Mutating a minibinder against an Aeromonadales transglycosylase

The target is a transglycosylase SLT domain-containing protein from Aeromonadales, possibly just one domain of it. Nothing here was made or assayed: all structures and effects on binding are predictions.

Target sequence: MNKIKLFSFLLAGLLVLSQSSDAAQMQCHGKAAHWRDIAYSTGVMNKYKDVRNCIAWTAYQFDLPEELLYAMLDVERGPINGKCRTNKNGTQDCGPAQINDVRLKELKEFNLTKSDIKSKPCHNVWAMGYLLRREIERADGKIWRGVGNYHYNYSANPEIHNRYIRKVKSSWRKLNKKIESYCNQ

Starting binder, 93 residues: MKFIFKIKFKDITVEIILEPIKDNGKRVKIIFRYSDGEVEVQESEVPEKVAKKNEKELEKVLKSGEVTRVYITPNFTMVFRDKNGETLRVIKL

Folding the sequences together gives this model.
Amino acid sequence: MNKIKLFSFLLAGLLVLSQSSDAAQMQCHGKAAHWRDIAYSTGVMNKYKDVRNCIAWTAYQFDLPEELLYAMLDVERGPINGKCRTNKNGTQDCGPAQINDVRLKELKEFNLTKSDIKSKPCHNVWAMGYLLRREIERADGKIWRGVGNYHYNYSANPEIHNRYIRKVKSSWRKLNKKIESYCNQ
Amino acid sequence: MKFIFKIKFKDITVEIILEPIKDNGKRVKIIFRYSDGEVEVQESEVPEKVAKKNEKELEKVLKSGEVTRVYITPNFTMVFRDKNGETLRVIKL
């Protein structure tokens, strides 16, 4: 017997999902186009072409702007090819989103291992999205406090925290300028 | 017996299909349909015992009426949460 079950999820943040969708679609060369396809077509995110669908899935699953995820990846500049960087305290930052060892316990319930985070770019990007959403929620929905806390806790060092936010905002503006220039040609 | 579970995330639909294979077990197909028309398919195979357990647990958590959120990882772990963010069930496909 074949069973078909359809789920519709009504979230408290349904209006937020609508805003994300609206921001992801724009006119480009006389056509409505999704931001991720424009970004891919411009070559702006060539490093991440093989995970563009995973970035989109992650963004929608966690109610995050795709542009924000790309901007954070641009700032992190992590390797896609399974490398880690060792910190002074002996922990490692791994993969494209530079996910630190201390975050692994938060990922355990998802059956995500350090090997997954290190060596599988889509797993790494998904974990970034989850961790960012958690930081935003801990910050009472304040997106930029969440972005900063993803990198460095505000109360621990506001200057490092705020510098990261400025870098991500700058990367986001730069990406949008390239996309706008492409679409206005 | 074929089991089909469909989730819609705003502009992306995810369809999870567990279908019998000839030599014991089930093929797990996860189909992502994106807003631009692109379709991505992921496949794996699981033993029949695992598949039956997962289908039973999935039916149980869905019957609760408490599920408001589902997270699906790239390694096909599903985490079902209630309105308060508490985990109701974890199922690895």

The binder sits with its first strand paired against the target's N-terminal strand. Its fifth and sixth strands and their connecting loop cover target Trp57, Phe62, Phe110 and Trp126, while binder Asp36, Glu38 and Arg81 form salt bridges with target Arg36, Arg52 and Glu109, respectively. Each trial mutates the reference, meaning the best binder so far, and is compared with it.

Trial 1. Ile12Lys and Val14Asp alter the second strand, where Ile12 rests on target Trp57 and Tyr60 and Val14 grazes Trp57. The pair is predicted to be deleterious. The binder shifts, Lys12 only brushes target Ser21, and Asp14 hydrogen-bonds to target Tyr60. Charged groups probably cover this aromatic patch poorly.

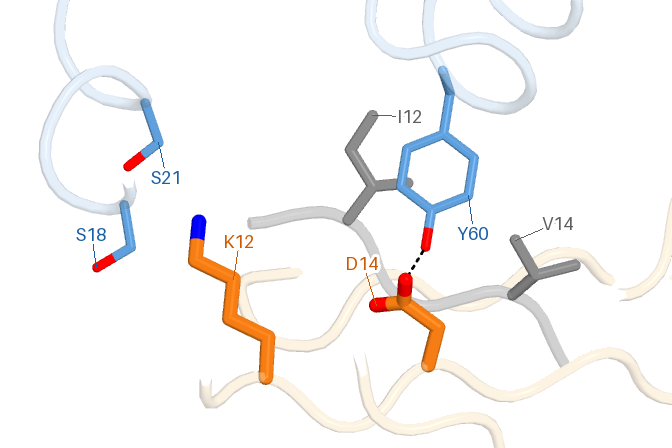
Ile12Lys and Val14Asp near target Ser21 and Tyr60, with the old binder superposed on the new pose; old side chains are gray, new ones orange and target residues blue. Dashes in these pictures mark polar contacts in a single prediction; the text follows the consensus of the predictions, so the two can differ.

Trial 2. Lys2Glu changes a residue with no lasting contact. Ile72Ser changes a fifth-strand residue that lies against target Trp57 and hydrogen-bonds through its backbone to target Gln61 and Trp126. The predicted effect is strongly deleterious. Ser72 keeps the backbone bonds and Glu2 meets target Ile4, but the binder moves and both positions 12 and 72 stop packing against Trp57, a plausible cause.

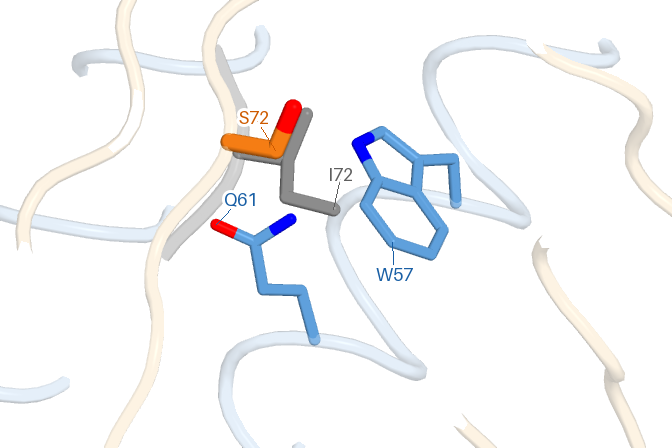
Ile72Ser beside target Trp57 and Gln61, with the old binder superposed on the new pose.

Trial 3. Lys6Leu and Lys8Arg fall in the first strand, where Lys6 pairs backbones with target Phe7 and Lys8 has no regular partner. Together they are predicted to be deleterious. Leu6 now pairs with target Leu15 and Leu17, and Arg8 with target Gln19, suggesting that the strand has found a different, less favorable alignment.

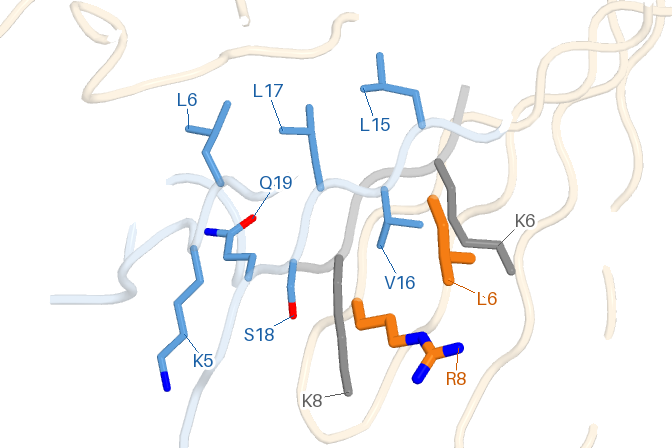
Lys6Leu and Lys8Arg with target Leu15, Leu17 and Gln19.

Trial 4. Phe5Asn, Phe32Ile, Tyr71Arg and Pro74Tyr come together. Phe5 touches target Phe7, and Phe32 target Trp57; Tyr71 lies against target Phe62, Phe110 and Trp126, and Pro74 against target Cys122, His123 and Trp126. The set is predicted to be strongly deleterious. No reliable placement emerges, so the loss of several nonpolar contacts is only a suspected cause.

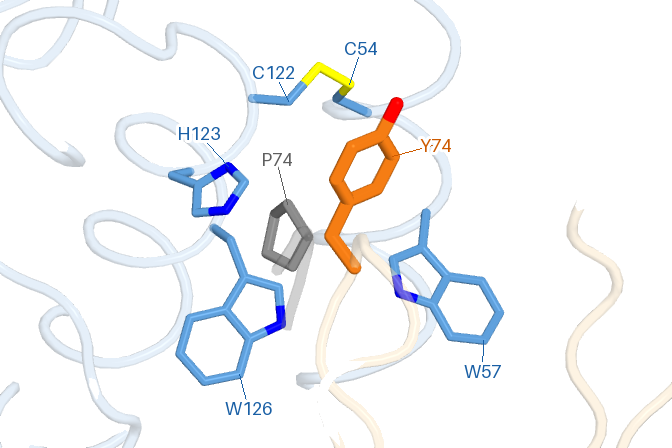
Pro74Tyr near target Cys122, His123 and Trp126.

Trial 5. This trial combines Phe9Asn, Asp11Glu, Glu38Asp and Tyr71Ile. Phe9 touches target Gln61, Asp11 target Ser21 and Tyr60, and Glu38 target Arg52 and Asn53, while Tyr71 occupies its aromatic cluster. A strongly deleterious effect is predicted. In the altered pose, Asp38 keeps its partners, positions 9 and 11 disengage, and Ile71 loses target Phe62. Removing two rings may leave too little packing surface.

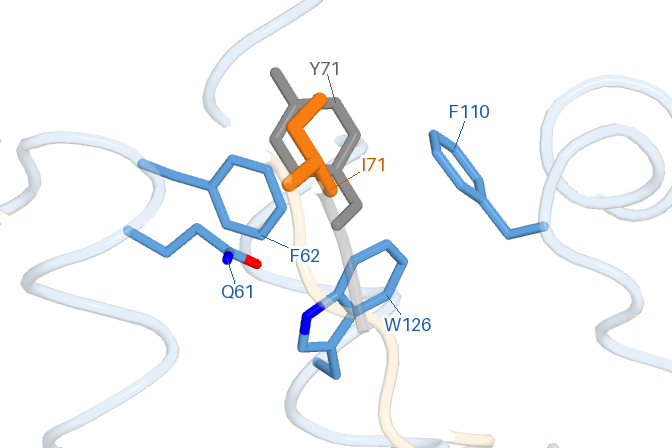
Tyr71Ile among target Gln61, Phe62, Phe110 and Trp126.

Trial 6. Phe5Ala and Lys6Gln, both at target Phe7, accompany Val67Ile and Thr77Ile. Val67 touches target Phe9, and Thr77 rests on target Phe110 and hydrogen-bonds to its backbone. These mutations are predicted to be strongly deleterious. The model cannot place the binder with confidence. Losing Phe5's ring or Thr77's hydroxyl could be responsible.

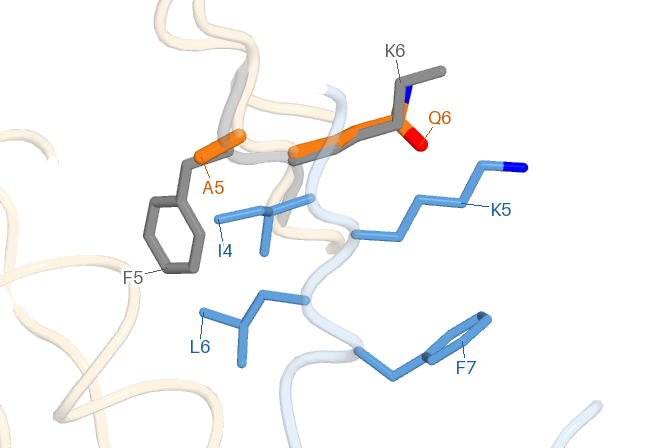
Phe5Ala and Lys6Gln beside target Ile4 through Phe7.

Trial 7. Asp36Asn changes a loop residue that bridges to target Arg36 but also sits near the like-charged target Asp37. Val70Ile enlarges a residue touching target Phe9. The pair is predicted to be beneficial and is carried into the new reference. Asn36 only skims its neighbors, Ile70 meets target Leu17, and binder Glu40 gains a hydrogen bond to target Asn53. Relief of repulsion may outweigh the lost salt bridge, though the added bulk at 70 could also contribute.

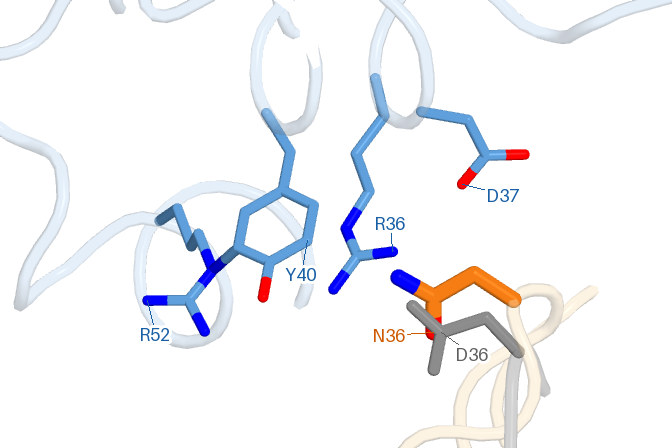
Asp36Asn near target Arg36, Asp37 and Tyr40.

Trial 8. The mutations are Phe9Ile, Tyr34His, Glu38Ala and Val67Met. In this reference, Phe9 touches target Leu17, Gln19 and Trp57, Tyr34 target Asn53, and Glu38 target Arg52 and Asn53; Val67 is free. The combination is predicted to be strongly deleterious. The binder reorients, His34 meets target Tyr60, and the other new residues find no lasting partner. Losing the ring at 9 and the acid at 38 plausibly weakens two separate attachments.

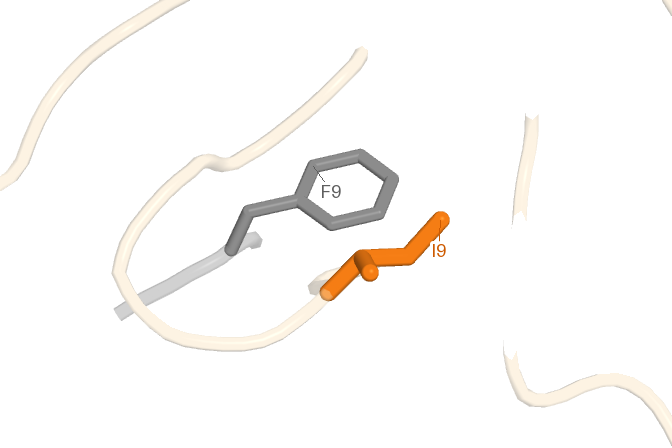
Phe9Ile, with the old binder superposed on the new pose and no target residue close enough to draw.

Trial 9. Ile4Leu alters a residue that touches target Leu6 and pairs backbones with target Phe7, while Lys10Ser shortens one lying against target Gln19. The predicted result is deleterious. Both positions let go, although binder Asp11 gains a salt bridge to target Arg36. Isoleucine favors strands more than leucine does, which may matter here.

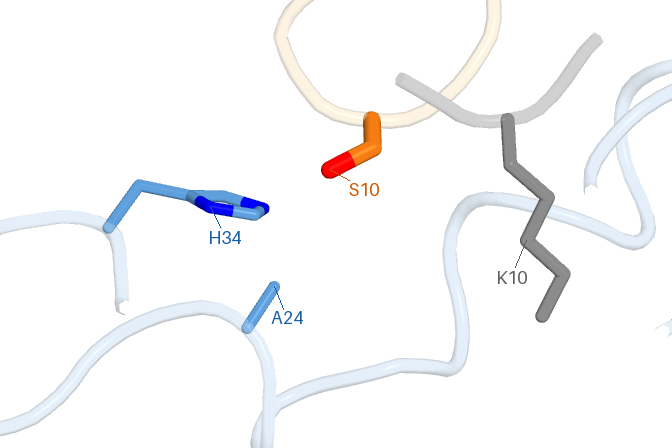
Lys10Ser near target Ala24 and His34, with the old binder superposed on the new pose.

Trial 10. Phe3Glu and Glu59Gln change residues touching target Phe7 and Phe9. With them come Arg69Gln, at a salt bridge to target Glu137, and Asn75Asp, where Asn75 hydrogen-bonds to the backbone of target Phe110 and Asn111. The set is predicted to be strongly deleterious. The binder is displaced, the first three positions lose contact, and Asp75 lands by target His123 and Asp116. Repulsion from Asp116 may compound those losses.

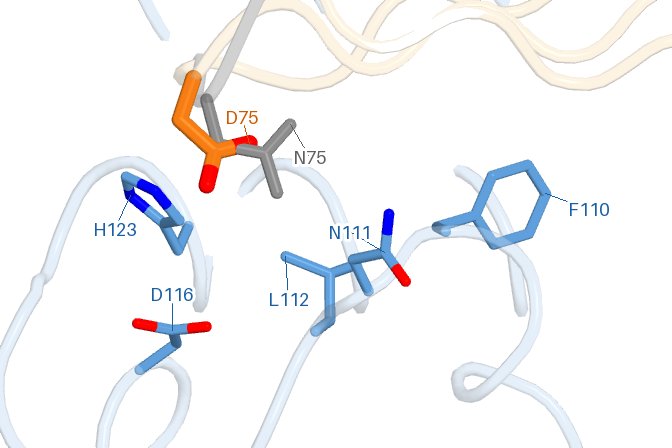
Asn75Asp near target Asn111, Asp116 and His123.

Trial 11. Lys63Met, at a position without regular contacts, joins Arg69Gln, Ile72Gln and Arg81Tyr. Arg69 bridges to target Glu137, Ile72 covers target Trp57, and Arg81 engages target Glu109 and Tyr130. Prediction rates the group strongly deleterious. No dependable pose is found, perhaps because two salt bridges and a nonpolar side chain go at once.

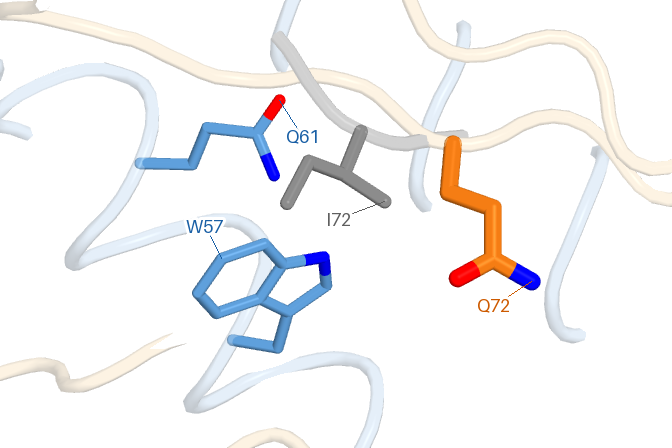
Ile72Gln near target Trp57 and Gln61, with the variant superposed on the earlier design's pose.

Trial 12. Lys2Tyr changes a residue now pairing backbones with target Lys5, and Asp11Pro a loop residue that touches and hydrogen-bonds to target Tyr60. The pair is predicted to be strongly deleterious. Tyr2 disengages, while Pro11 still touches Tyr60 without the hydrogen bond. These modest changes hardly explain so large an effect, though proline may strain the loop.

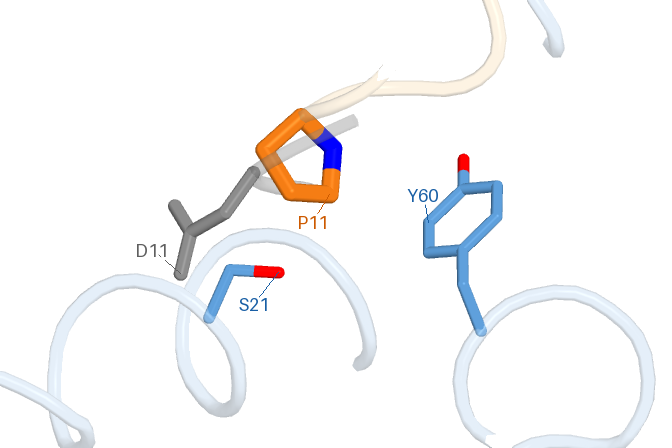
Asp11Pro beside target Ser21 and Tyr60.

Trial 13. Phe9Asn replaces the ring against target Leu17, Gln19 and Trp57, and Tyr34Phe removes a hydroxyl from the ring against target Asn53. A deleterious effect is predicted. Phe34 keeps Asn53 and adds target Ala56, but the binder moves and Asn9 ends up at target Tyr60. Position 9 is the likelier cause, since a small amide cannot supply the same nonpolar surface.

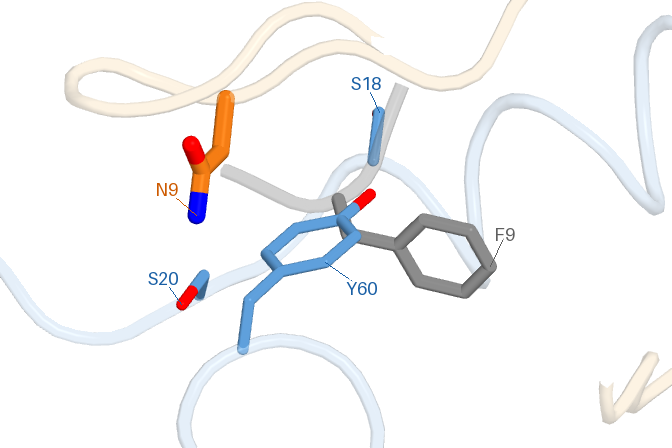
Phe9Asn near target Ser20 and Tyr60, with the old binder superposed on the new pose.

Trial 14. Glu40Leu and Arg69Lys alter a hydrogen bond to target Asn53 and a salt bridge to target Glu137, respectively. They are predicted to be deleterious. Each new residue only grazes its former partner. Leucine has no side-chain hydrogen-bonding group, and lysine, though still positive, may lack the necessary reach.

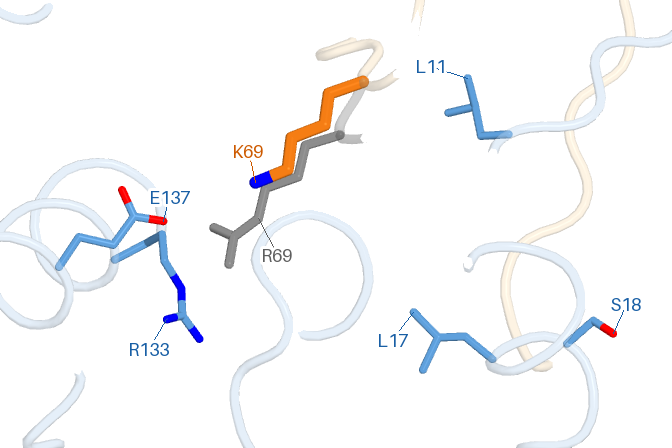
Arg69Lys near target Leu11, Arg133 and Glu137.

Trial 15. Asp11Glu, Phe32Lys and Tyr34Phe change residues touching target Tyr60, Trp57 and Asn53, respectively, while Arg89Lys changes one with no regular partner. The four are predicted to be beneficial, and all enter the reference. Glu11 stays against Tyr60 without the hydrogen bond, Lys32 still lies against Trp57, presumably through its hydrocarbon stem, and Phe34 adds target Ala56. That extra packing may help, but no mutation is isolated. Asp11Glu and Tyr34Phe both appeared earlier in deleterious sets that also removed Phe9.

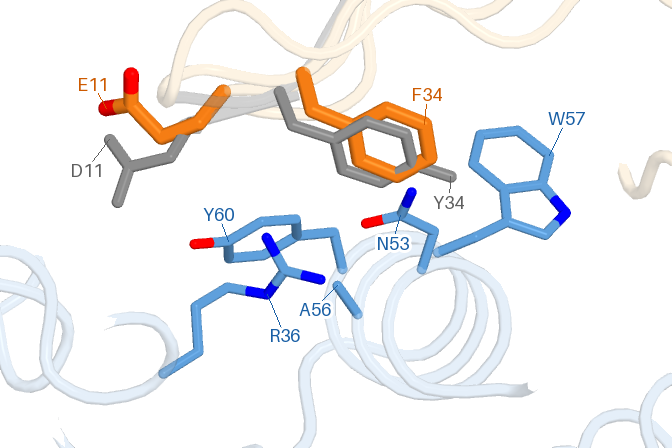
Asp11Glu and Tyr34Phe near target Asn53, Ala56, Trp57 and Tyr60.

Trial 16. Phe9Asp replaces a ring now against target Trp57 and Gln61, and Glu38Asp shortens the acid engaging target Arg52 and Asn53. This pair is predicted to be deleterious. Asp38 holds both partners, whereas Asp9 moves to target Ser20 as the binder repositions. The lost ring is again the likelier cause.

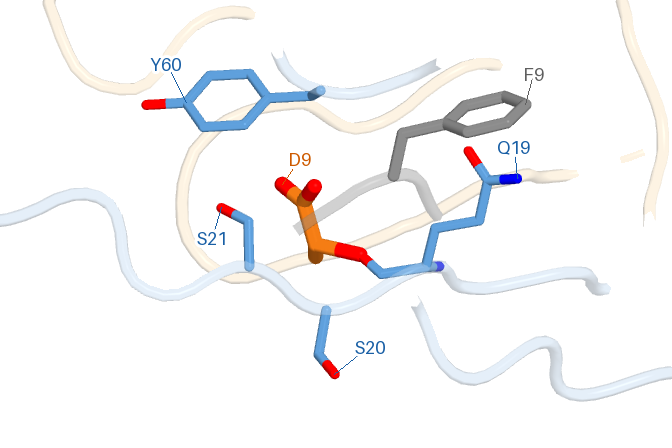
Phe9Asp near target Ser20 and Tyr60, with the old binder superposed on the new pose.

Trial 17. Thr73Ala trims a residue lying against target Phe110 and Trp126, and Asn75Thr changes the hydrogen-bond partner of the target backbone at Phe110 and Asn111. The predicted effect is beneficial, so both join the reference. Ala73 keeps both aromatic contacts. Thr75 retains the bond to Phe110 and nestles against target Asn111 and Leu112. Smaller residues may let this turn fit more closely, with threonine offering both a hydroxyl and a methyl group.

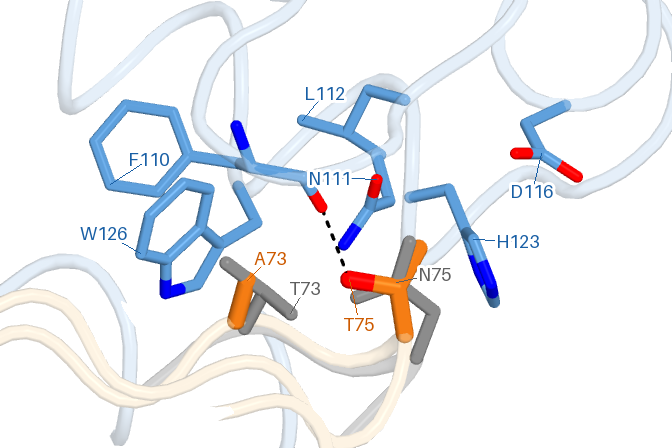
Thr73Ala and Asn75Thr with target Phe110, Asn111, Leu112 and Trp126.

Trial 18. Lys6Glu changes a residue now pairing backbones with target Phe9, alongside Glu38Asp at target Arg52 and Asn53. The pair is predicted to be neutral, and the reference stands. Glu6 only brushes target Phe9 and Leu11, while Asp38 preserves the salt bridge and hydrogen bond. Either acid apparently serves at 38, which points further to Phe9Asp as the problem in trial 16.

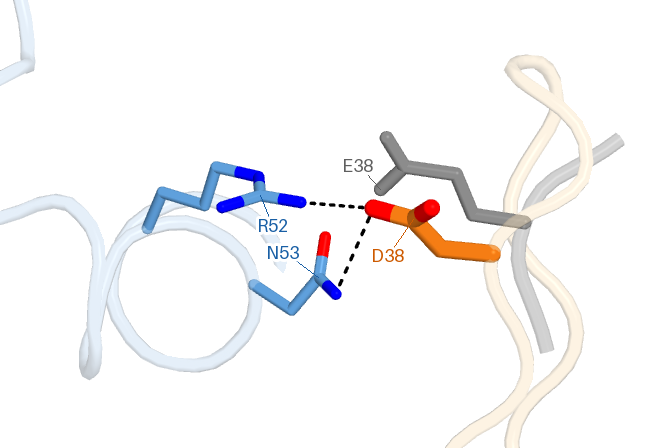
Glu38Asp with target Arg52 and Asn53.

The best design overall comes from trial 17 and carries Asp11Glu, Phe32Lys, Tyr34Phe, Asp36Asn, Val70Ile, Thr73Ala, Asn75Thr and Arg89Lys. It is predicted to be a large improvement on the start, with a confidently modelled interface.

Final binder: MKFIFKIKFKEITVEIILEPIKDNGKRVKIIKRFSNGEVEVQESEVPEKVAKKNEKELEKVLKSGEVTRIYIAPTFTMVFRDKNGETLKVIKL

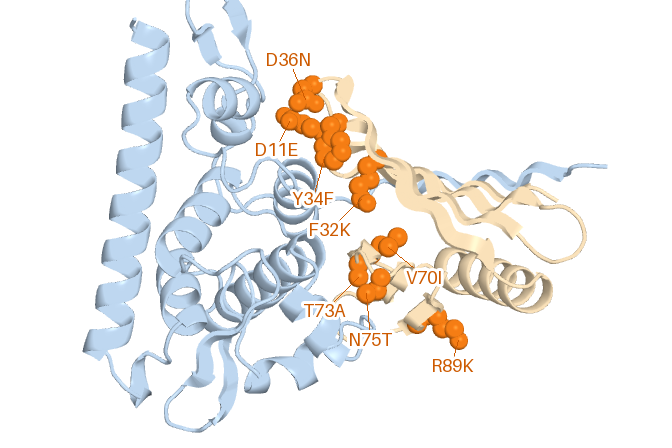
The final complex, with the target pale blue, the binder pale orange and side chains that differ from the start as orange spheres.

The predictions favor nonpolar cover for the target's aromatic residues. Binder Phe9, Ile12 and Ile72 gather around target Trp57, joined by Phe34 and Lys32, while binder Tyr71 spans target Phe62, Phe110 and Trp126. Every trial replacing Phe9, Ile12, Tyr71 or Ile72 is predicted to be deleterious, although each included other mutations. In the neighboring turn, the predictions favor compact, uncharged residues: Ala73, Pro74 and Thr75, with Thr77 also bonding to the target backbone.

Around this core, they favor an acid at binder position 38 for target Arg52, a hydrogen-bonding side chain at 40 for target Asn53, and arginines at 69 and 81 for target Glu137 and Glu109. The binder's first strand does best paired with the target's N-terminal strand, with Phe3, Ile4 and Phe5 retained. The changes to avoid, as far as these grouped mutations show, are small polar or charged replacements in the core, proline at 11, and acids at 36 or 75, where target Asp37 and Asp116 lie close.